# Editing a nanobody against a DNA repair methyltransferase

The target is methylated-DNA--protein-cysteine methyltransferase from Alcaligenaceae, a protein of the kind that removes alkyl groups from damaged DNA. The binder is a 120-residue nanobody, numbered sequentially rather than by an antibody scheme.

Target sequence: MTASATPLRLRVVDTPLGPMRLQAEGGALTGAWFLDQADCPPMPPDTVASADPLLDRAALELAEYFAARRREFSLPMAPRGTPFQRRVWDALRDIPFGNLESYGALSTRCAQPAAVRAVAQAVGRNPISIFIPCHRIIGSNSALTGFGGGLHRKQALLALEGHTYVTASPDAKRVKQDSGQGTLW

Starting nanobody: QVQLQESGGGLVQPGGSLRLSCTASESISDFFFMGWYRQISGKERELVARILLDFNVEDYSDSVKGRFTITRDNTKNTVYLQMNSLKRGDTAVYYCNAFRIRGSSTENIWGQGTQVTVSS

Folding the sequences together gives this model.
Amino acid sequence: MTASATPLRLRVVDTPLGPMRLQAEGGALTGAWFLDQADCPPMPPDTVASADPLLDRAALELAEYFAARRREFSLPMAPRGTPFQRRVWDALRDIPFGNLESYGALSTRCAQPAAVRAVAQAVGRNPISIFIPCHRIIGSNSALTGFGGGLHRKQALLALEGHTYVTASPDAKRVKQDSGQGTLW
Amino acid sequence: QVQLQESGGGLVQPGGSLRLSCTASESISDFFFMGWYRQISGKERELVARILLDFNVEDYSDSVKGRFTITRDNTKNTVYLQMNSLKRGDTAVYYCNAFRIRGSSTENIWGQGTQVTVSS
């Protein structure tokens, strides 16, 4: 068995929150990152975009999401990671648009109620931002590690999904300067 | 410091119409979205309607689709909510909301709220 022979296919798409790299291997999406994410892989030299039905569909579904016309993604996804990481990412995919879940509740659904910190680390290493909705997990100061695109993008995504509690309520607008943790959730 | 000024609320009979206005103190051209939420007594605030300004796309909650229409006027920095075929269940405080992202920060701005009452 040789090393993987499946070629990487890439596309950079514009979004209201900045440009994103979409990445596919074989028949599945394997990556989505904002270009300024620390874990976004470097662009290969001399990459030339060609027609790719899966990346075309991914770009279309992402544009529909940002236009608030899509709440679920129908793409095959195959994120690379350990079996534990993939279990966590699979559980994230079950959180519907407009819903939130705590790290503790996610840990319980992953049958790992004592491993909340390890689950939070796996959430933060999600390689397919937005399509695997790690932004829907709340309740930790380490939320920045839980969304590699930065807290401001997590706030924007949750606001797009209809949440007011994430960024501020009318009663809580004055609280932001004390703690980001308290005003996020 | 962006401020939002709402107007147009009031008392109306079922089946009637109202038009809400929300004027921003700055240009709205670079907002991510702008629109309205409402708070029905005893419930959490919920989205009613908004414009996703980069796409010029309207996003409505299911409960108001076909009855409410949101529009904007960039020259007046204003969004409007035309509320037709009003029902008693539309009674709520309506809040204008605007959201902007700049670099690594966000601005989530709320108006003071305007009461809409649908009663015979």

The site on the target joins two helical stretches, A63 to A67 and H152 to L160, with neighboring loop residues including P16, L17, A68, R69 and T164. The nanobody meets it with all three CDR loops and part of its framework.

Every structure and binding effect here is a computer prediction, not a measurement. Each candidate is made from the best design so far, the incumbent, and compared with it.

## Candidate 1: V57S

Binder V57, in CDR2, only grazes target A67 and R69. What happens when it becomes a small, polar serine?

Result: Predicted binding is much stronger, and this candidate becomes the incumbent. S57 rests against A67 and hydrogen-bonds to its backbone, which valine's side chain cannot do. That bond probably anchors CDR2. Binder F32 also gains contact with target F66, and binder S104 with target H152.

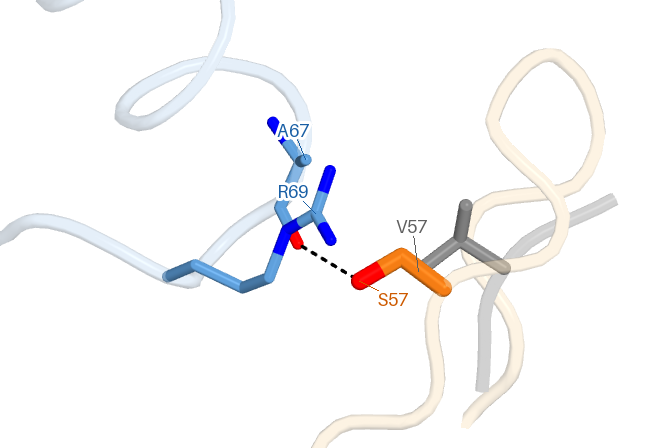
V57S beside target A67 and R69, with the old side chain gray, the new one orange and target residues blue. Each close-up shows one of several predicted models, with close polar atoms joined by dashes; the text counts only contacts that most of the models share.

## Candidate 2: D59Y, F99A and N108D

In the binder, D59 of CDR2 touches target A68, while in CDR3 F99 covers target A156 and A159 and N108 brushes target T164. How does the interface take a new ring, a lost ring and a relocated negative charge?

Result: The combination is computed to be very unfavorable, and no reliable pose emerges. Stripping F99 from the helix is a plausible cause, but the three edits cannot be separated.

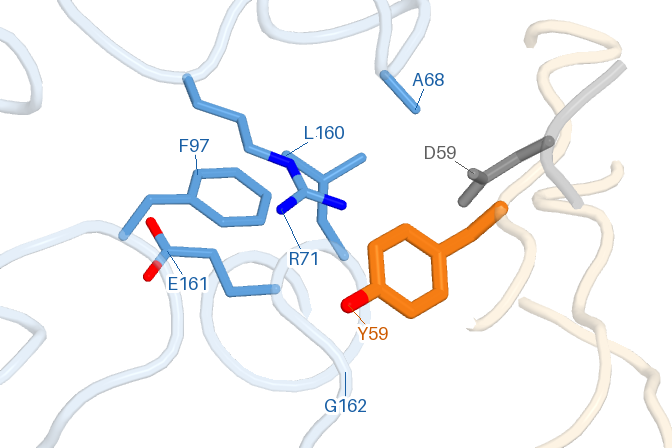
D59Y with nearby target residues, including A68, R71 and L160.

## Candidate 3: S57G

Binder S57 contacts target A67 and bonds to its backbone. Does this position need a side chain at all?

Result: Predicted binding is reduced. Glycine hardly reaches A67 and the hydrogen bond disappears, suggesting that serine offers more than smallness. Among other changes, binder E44 loses contact with target K176.

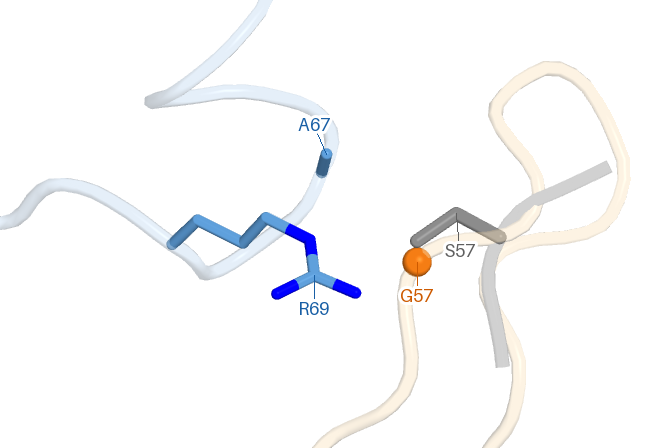
S57G beside target A67 and R69.

## Candidate 4: D54W, S57F and T106Y

Binder D54, in CDR2, skims target P16, and S57 bonds to target A67. T106, in CDR3, touches target H152 and hydrogen-bonds to Q155. What do aromatic rings at all three positions do?

Result: Predicted binding is far weaker, and the pose shifts. W54 spreads over target D14, T15 and P16, F57 meets A67 and R69, and Y106 keeps a bond to Q155. However, the side-chain bond to A67 is gone. The added bulk may displace the nanobody, though no single edit can be blamed.

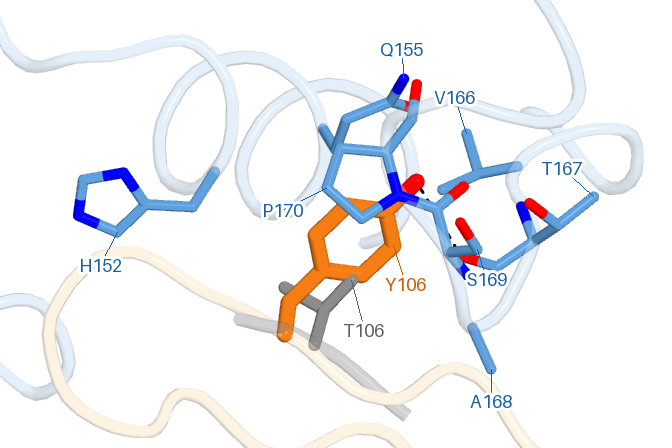
T106Y with nearby target residues, including H152, Q155 and V166.

## Candidate 5: S104K

Binder S104, in CDR3, lies against target H152. How does a long, positively charged lysine compare?

Result: Predicted binding is improved, so K104 joins S57 in the incumbent. Lysine touches the same H152, and the contacts do not explain the gain. Attraction to the nearby target D36 is conceivable, but no salt bridge is seen.

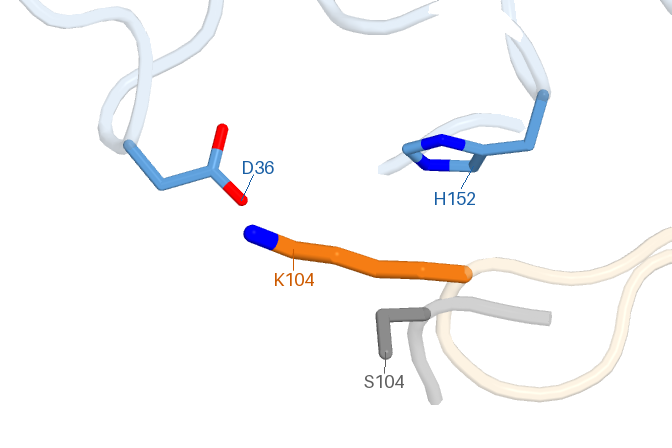
S104K beside target D36 and H152.

## Candidate 6: F33L

Binder F33, in CDR1, sits on target A159. Can leucine, hydrophobic but without a ring, do the same job?

Result: The edit is computed to be strongly unfavorable. L33 still reaches A159, but binder F55, D59 and I101 lose contact with target A63, A68 and L17, respectively. The phenyl ring may therefore help seat the surrounding loops.

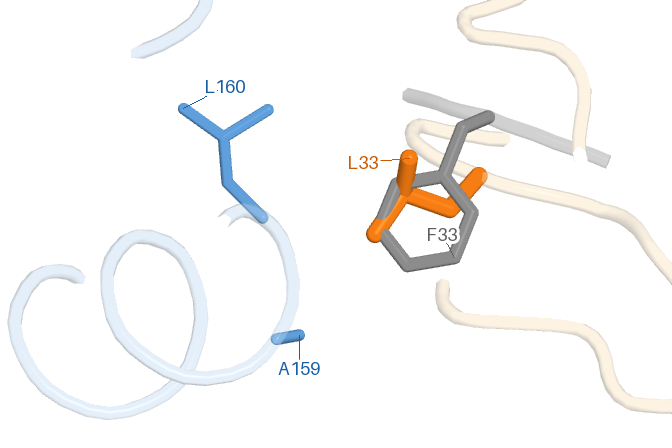
F33L beside target A159 and L160.

## Candidate 7: K104V

Binder K104 leans on target H152. What if a short, branched valine takes its place?

Result: Predicted binding is weaker. Valine also touches H152, and binder Y37 gains contact with target T164, so the contacts again offer no explanation. Since both serine and valine trail lysine, length or positive charge probably matters.

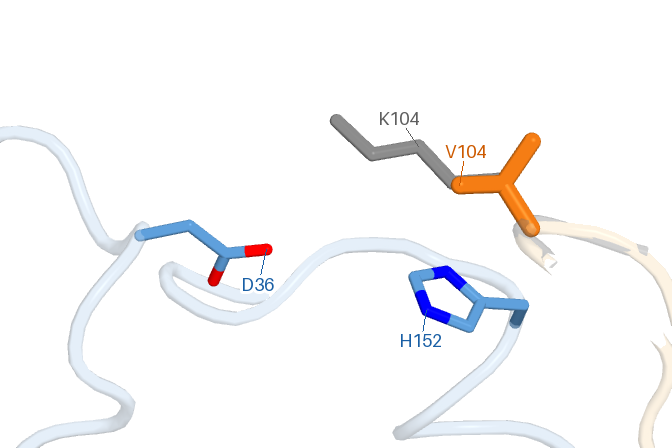
K104V beside target D36 and H152.

## Candidate 8: R50F

Binder R50, in CDR2, lies against target L160 and hydrogen-bonds to its backbone. Does phenylalanine suit a position next to this leucine?

Result: Predicted binding is greatly reduced, and the nanobody cannot be placed with confidence. L160 ends a helix, where backbone carbonyls are typically free to accept hydrogen bonds. Arginine can donate them and phenylalanine cannot, which likely accounts for the loss.

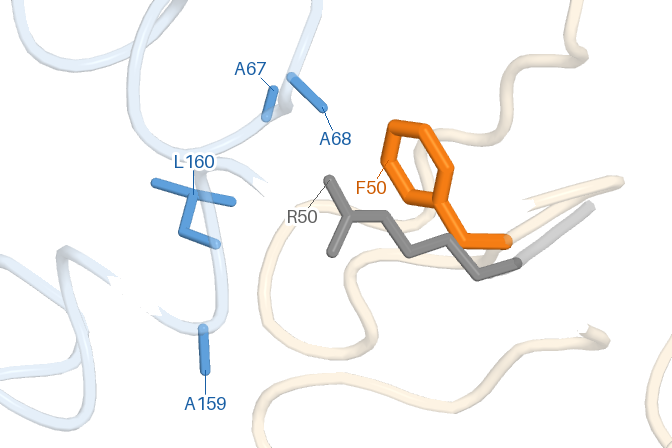
R50F laid onto the incumbent's pose, with target A67, A68, A159 and L160.

## Candidate 9: F33Y, F55I and K104I

Binder F33 touches target A159, and K104 touches target H152. F55, in CDR2, spans target P16, A63, F66 and A67. What follows from one added hydroxyl and two isoleucines?

Result: Together they are computed to be highly unfavorable, leaving no dependable pose. Earlier replacements of F33 and K104 each weaken predicted binding, so several penalties may be adding up, but their shares are unknown.

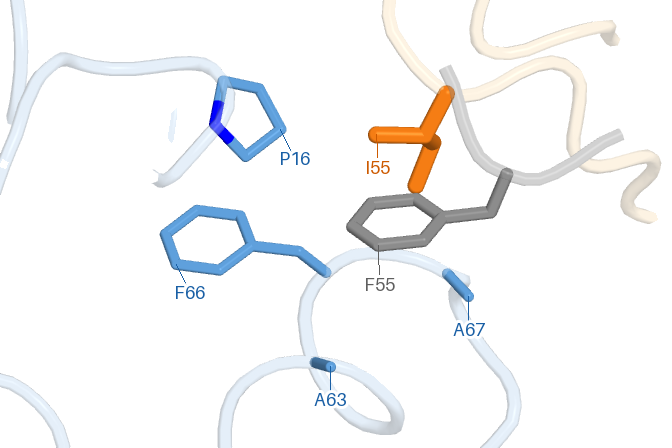
F55I beside target P16, A63, F66 and A67.

## Candidate 10: S57A

In the incumbent, binder S57 hydrogen-bonds to target R69 as well as the A67 backbone. What changes if only its hydroxyl is removed?

Result: Predicted binding is reduced. Alanine stays against A67 but makes neither bond. With valine and glycine also behind serine, the hydroxyl looks like the useful feature.

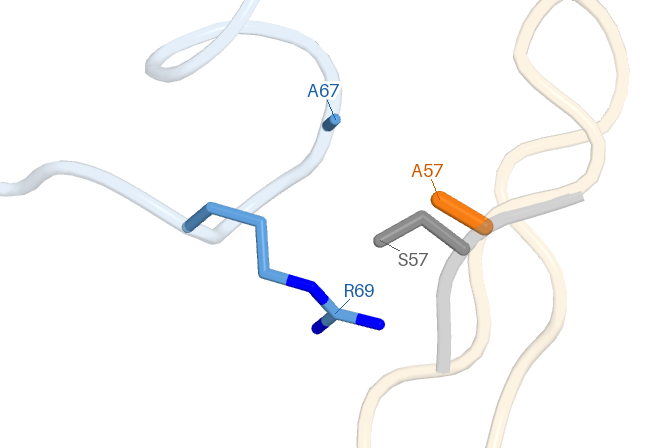
S57A beside target A67 and R69.

## Candidate 11: I101F

Binder I101, in CDR3, contacts target L17 and A156. How does a larger hydrophobic side chain fare between them?

Result: Predicted binding is much weaker. F101 keeps L17 but exchanges A156 for H152. Binder F32 also loses target A156, and binder F55 loses target A63. The ring may be too bulky to let its neighbors settle.

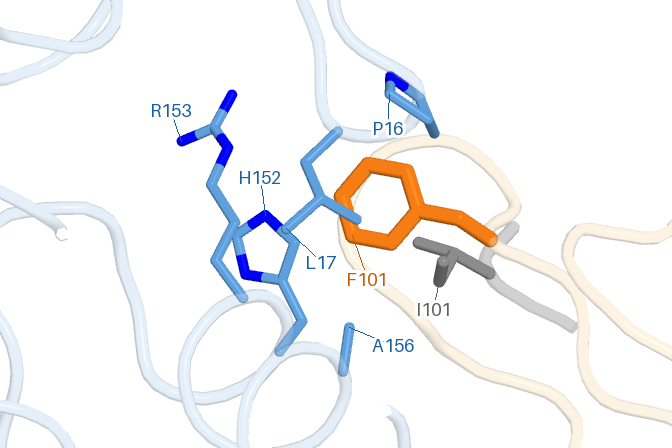
I101F among target P16, L17, H152, R153 and A156.

## Candidate 12: F55I

Binder F55 covers target P16, A63, F66 and A67. What does isoleucine do here when it is the only edit?

Result: The edit is computed to be unfavorable. I55 retains only A67, while binder F32 loses target F66 and binder I101 loses target L17. Binder Y37 and N108 gain contacts with target T164, evidently without compensating. A broad ring seems to fit this patch better than a branched chain.

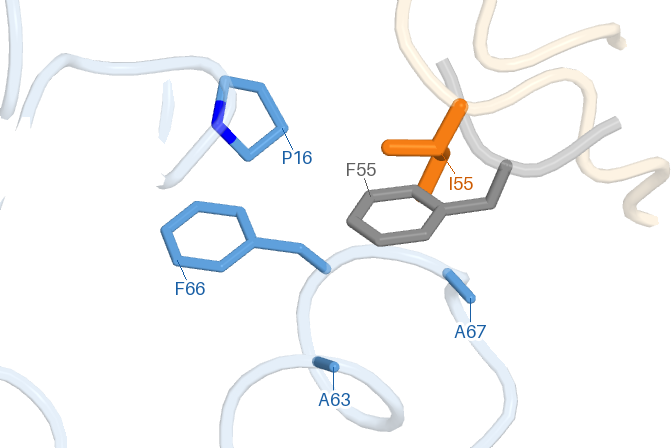
F55I beside target P16, A63, F66 and A67.

## Candidate 13: F33G

Binder F33 has target A159 as its partner. What happens when glycine removes the side chain entirely?

Result: Predicted binding is sharply reduced, with no trustworthy pose. Glycine probably leaves a gap over A159 and loosens CDR1. As with leucine, the outcome suggests that the ring does more than its modest contact implies.

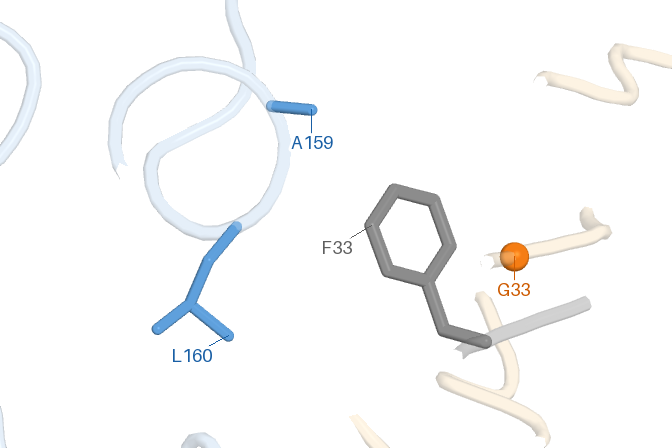
F33G beside target A159 and L160.

## Candidate 14: L52H

Binder L52, in CDR2, nestles against target A67 and A68. Is histidine a match for these alanines?

Result: This edit is computed to be very unfavorable, and the pose becomes uncertain. Alanine side chains offer no hydrogen-bond partners, so burying a polar ring against them is probably costly. Its shape may also fit poorly.

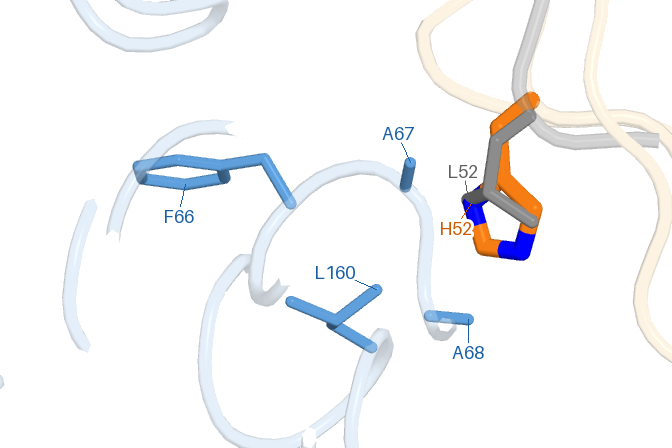
L52H beside target F66, A67, A68 and L160.

## Candidate 15: M34I, F55Y and I101V

Binder M34, in CDR1, has no persistent target contact. F55 covers target P16, A63, F66 and A67, and I101 touches target L17 and A156. What do three conservative edits do together?

Result: Predicted binding is stronger, and all three enter the incumbent. Y55 preserves the ring's contacts, V101 keeps L17 but not A156, and I34 stays away from the target. Binder Y37 gains target T164, while binder S57 loses its bond to target R69. A subtly better fit is possible, but the contacts give no clear reason and no edit can be credited alone.

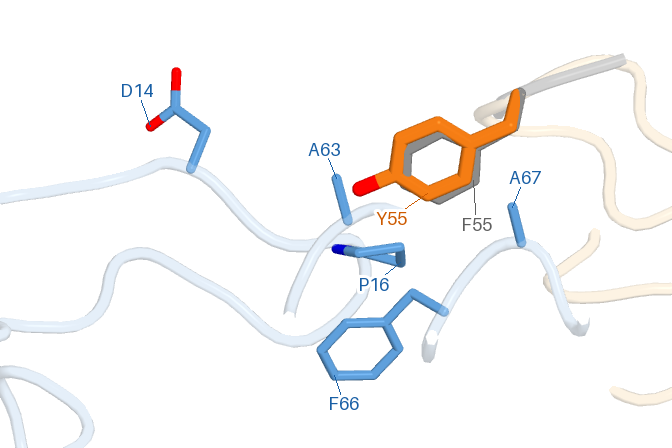
F55Y beside target D14, P16, A63, F66 and A67.

## Candidate 16: D54S

Binder D54 now rests against target P16. Does exchanging its negative charge for a hydroxyl matter?

Result: Predicted binding is essentially unchanged, and the incumbent keeps D54. Serine touches P16 too, so this contact appears not to depend on charge.

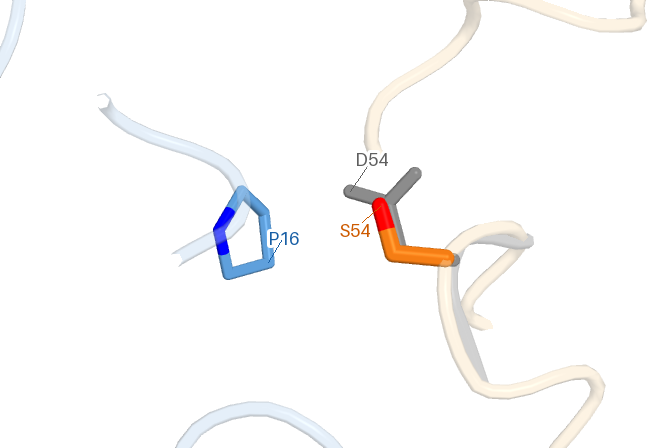
D54S beside target P16.

## Candidate 17: T106L

Binder T106 touches target H152 and Q155 and hydrogen-bonds to the latter. How does a purely hydrophobic leucine compare?

Result: Predicted binding is far weaker, and the pose moves. L106 touches both residues but cannot make the bond. Binder F32, Y37 and F99 lose target L17, T164 and Q155, respectively. Threonine's small size and hydroxyl probably help hold CDR3 in place.

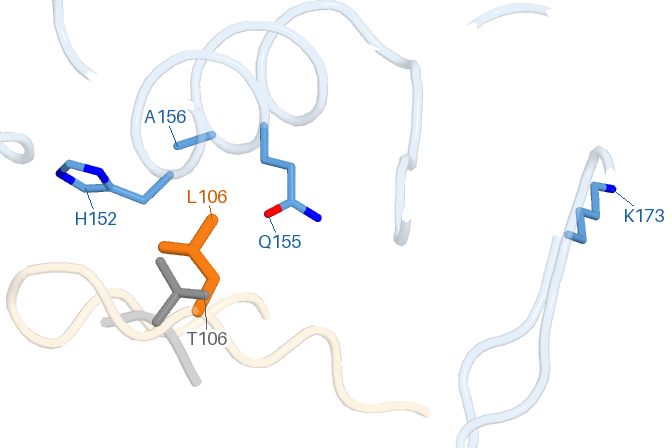
T106L beside target H152, Q155, A156 and K173.

## The final design

Candidate 15 is the best overall, carrying M34I, F55Y, V57S, I101V and S104K. Its predicted binding is much stronger than the starting nanobody's, and its interface is modelled with confidence.

Final sequence: QVQLQESGGGLVQPGGSLRLSCTASESISDFFFIGWYRQISGKERELVARILLDYNSEDYSDSVKGRFTITRDNTKNTVYLQMNSLKRGDTAVYYCNAFRVRGKSTENIWGQGTQVTVSS

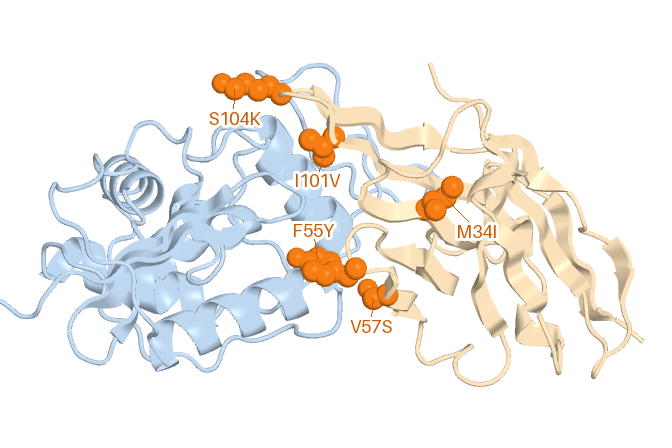
The final complex, with the target pale blue, the binder pale orange and side chains that differ from the start as orange spheres.

## What this target wants from a binder

The predictions favor aromatic cover for the target's hydrophobic surface: binder F33 on A159, and tyrosine or phenylalanine at 55 across P16, A63, F66 and A67. Binder F32 and F99 also lie on this surface, though neither is tested alone. Aliphatic side chains suit two other spots, with binder L52 against target A67 and A68, and valine or isoleucine at 101 against target L17.

They also favor well-placed hydrogen bonds, from binder R50 to the target backbone at A159 and L160, from S57 to the backbone at A67, and from T106 to Q155. Lysine is the preferred residue among those tried at binder 104, beside target H152, while 54 accepts aspartate or serine.

On these predictions, avoid removing the rings at 33 and 55, putting histidine at 52 or a ring at 101, and trading the hydrogen-bonding side chains at 50, 57 and 106 for nonpolar ones.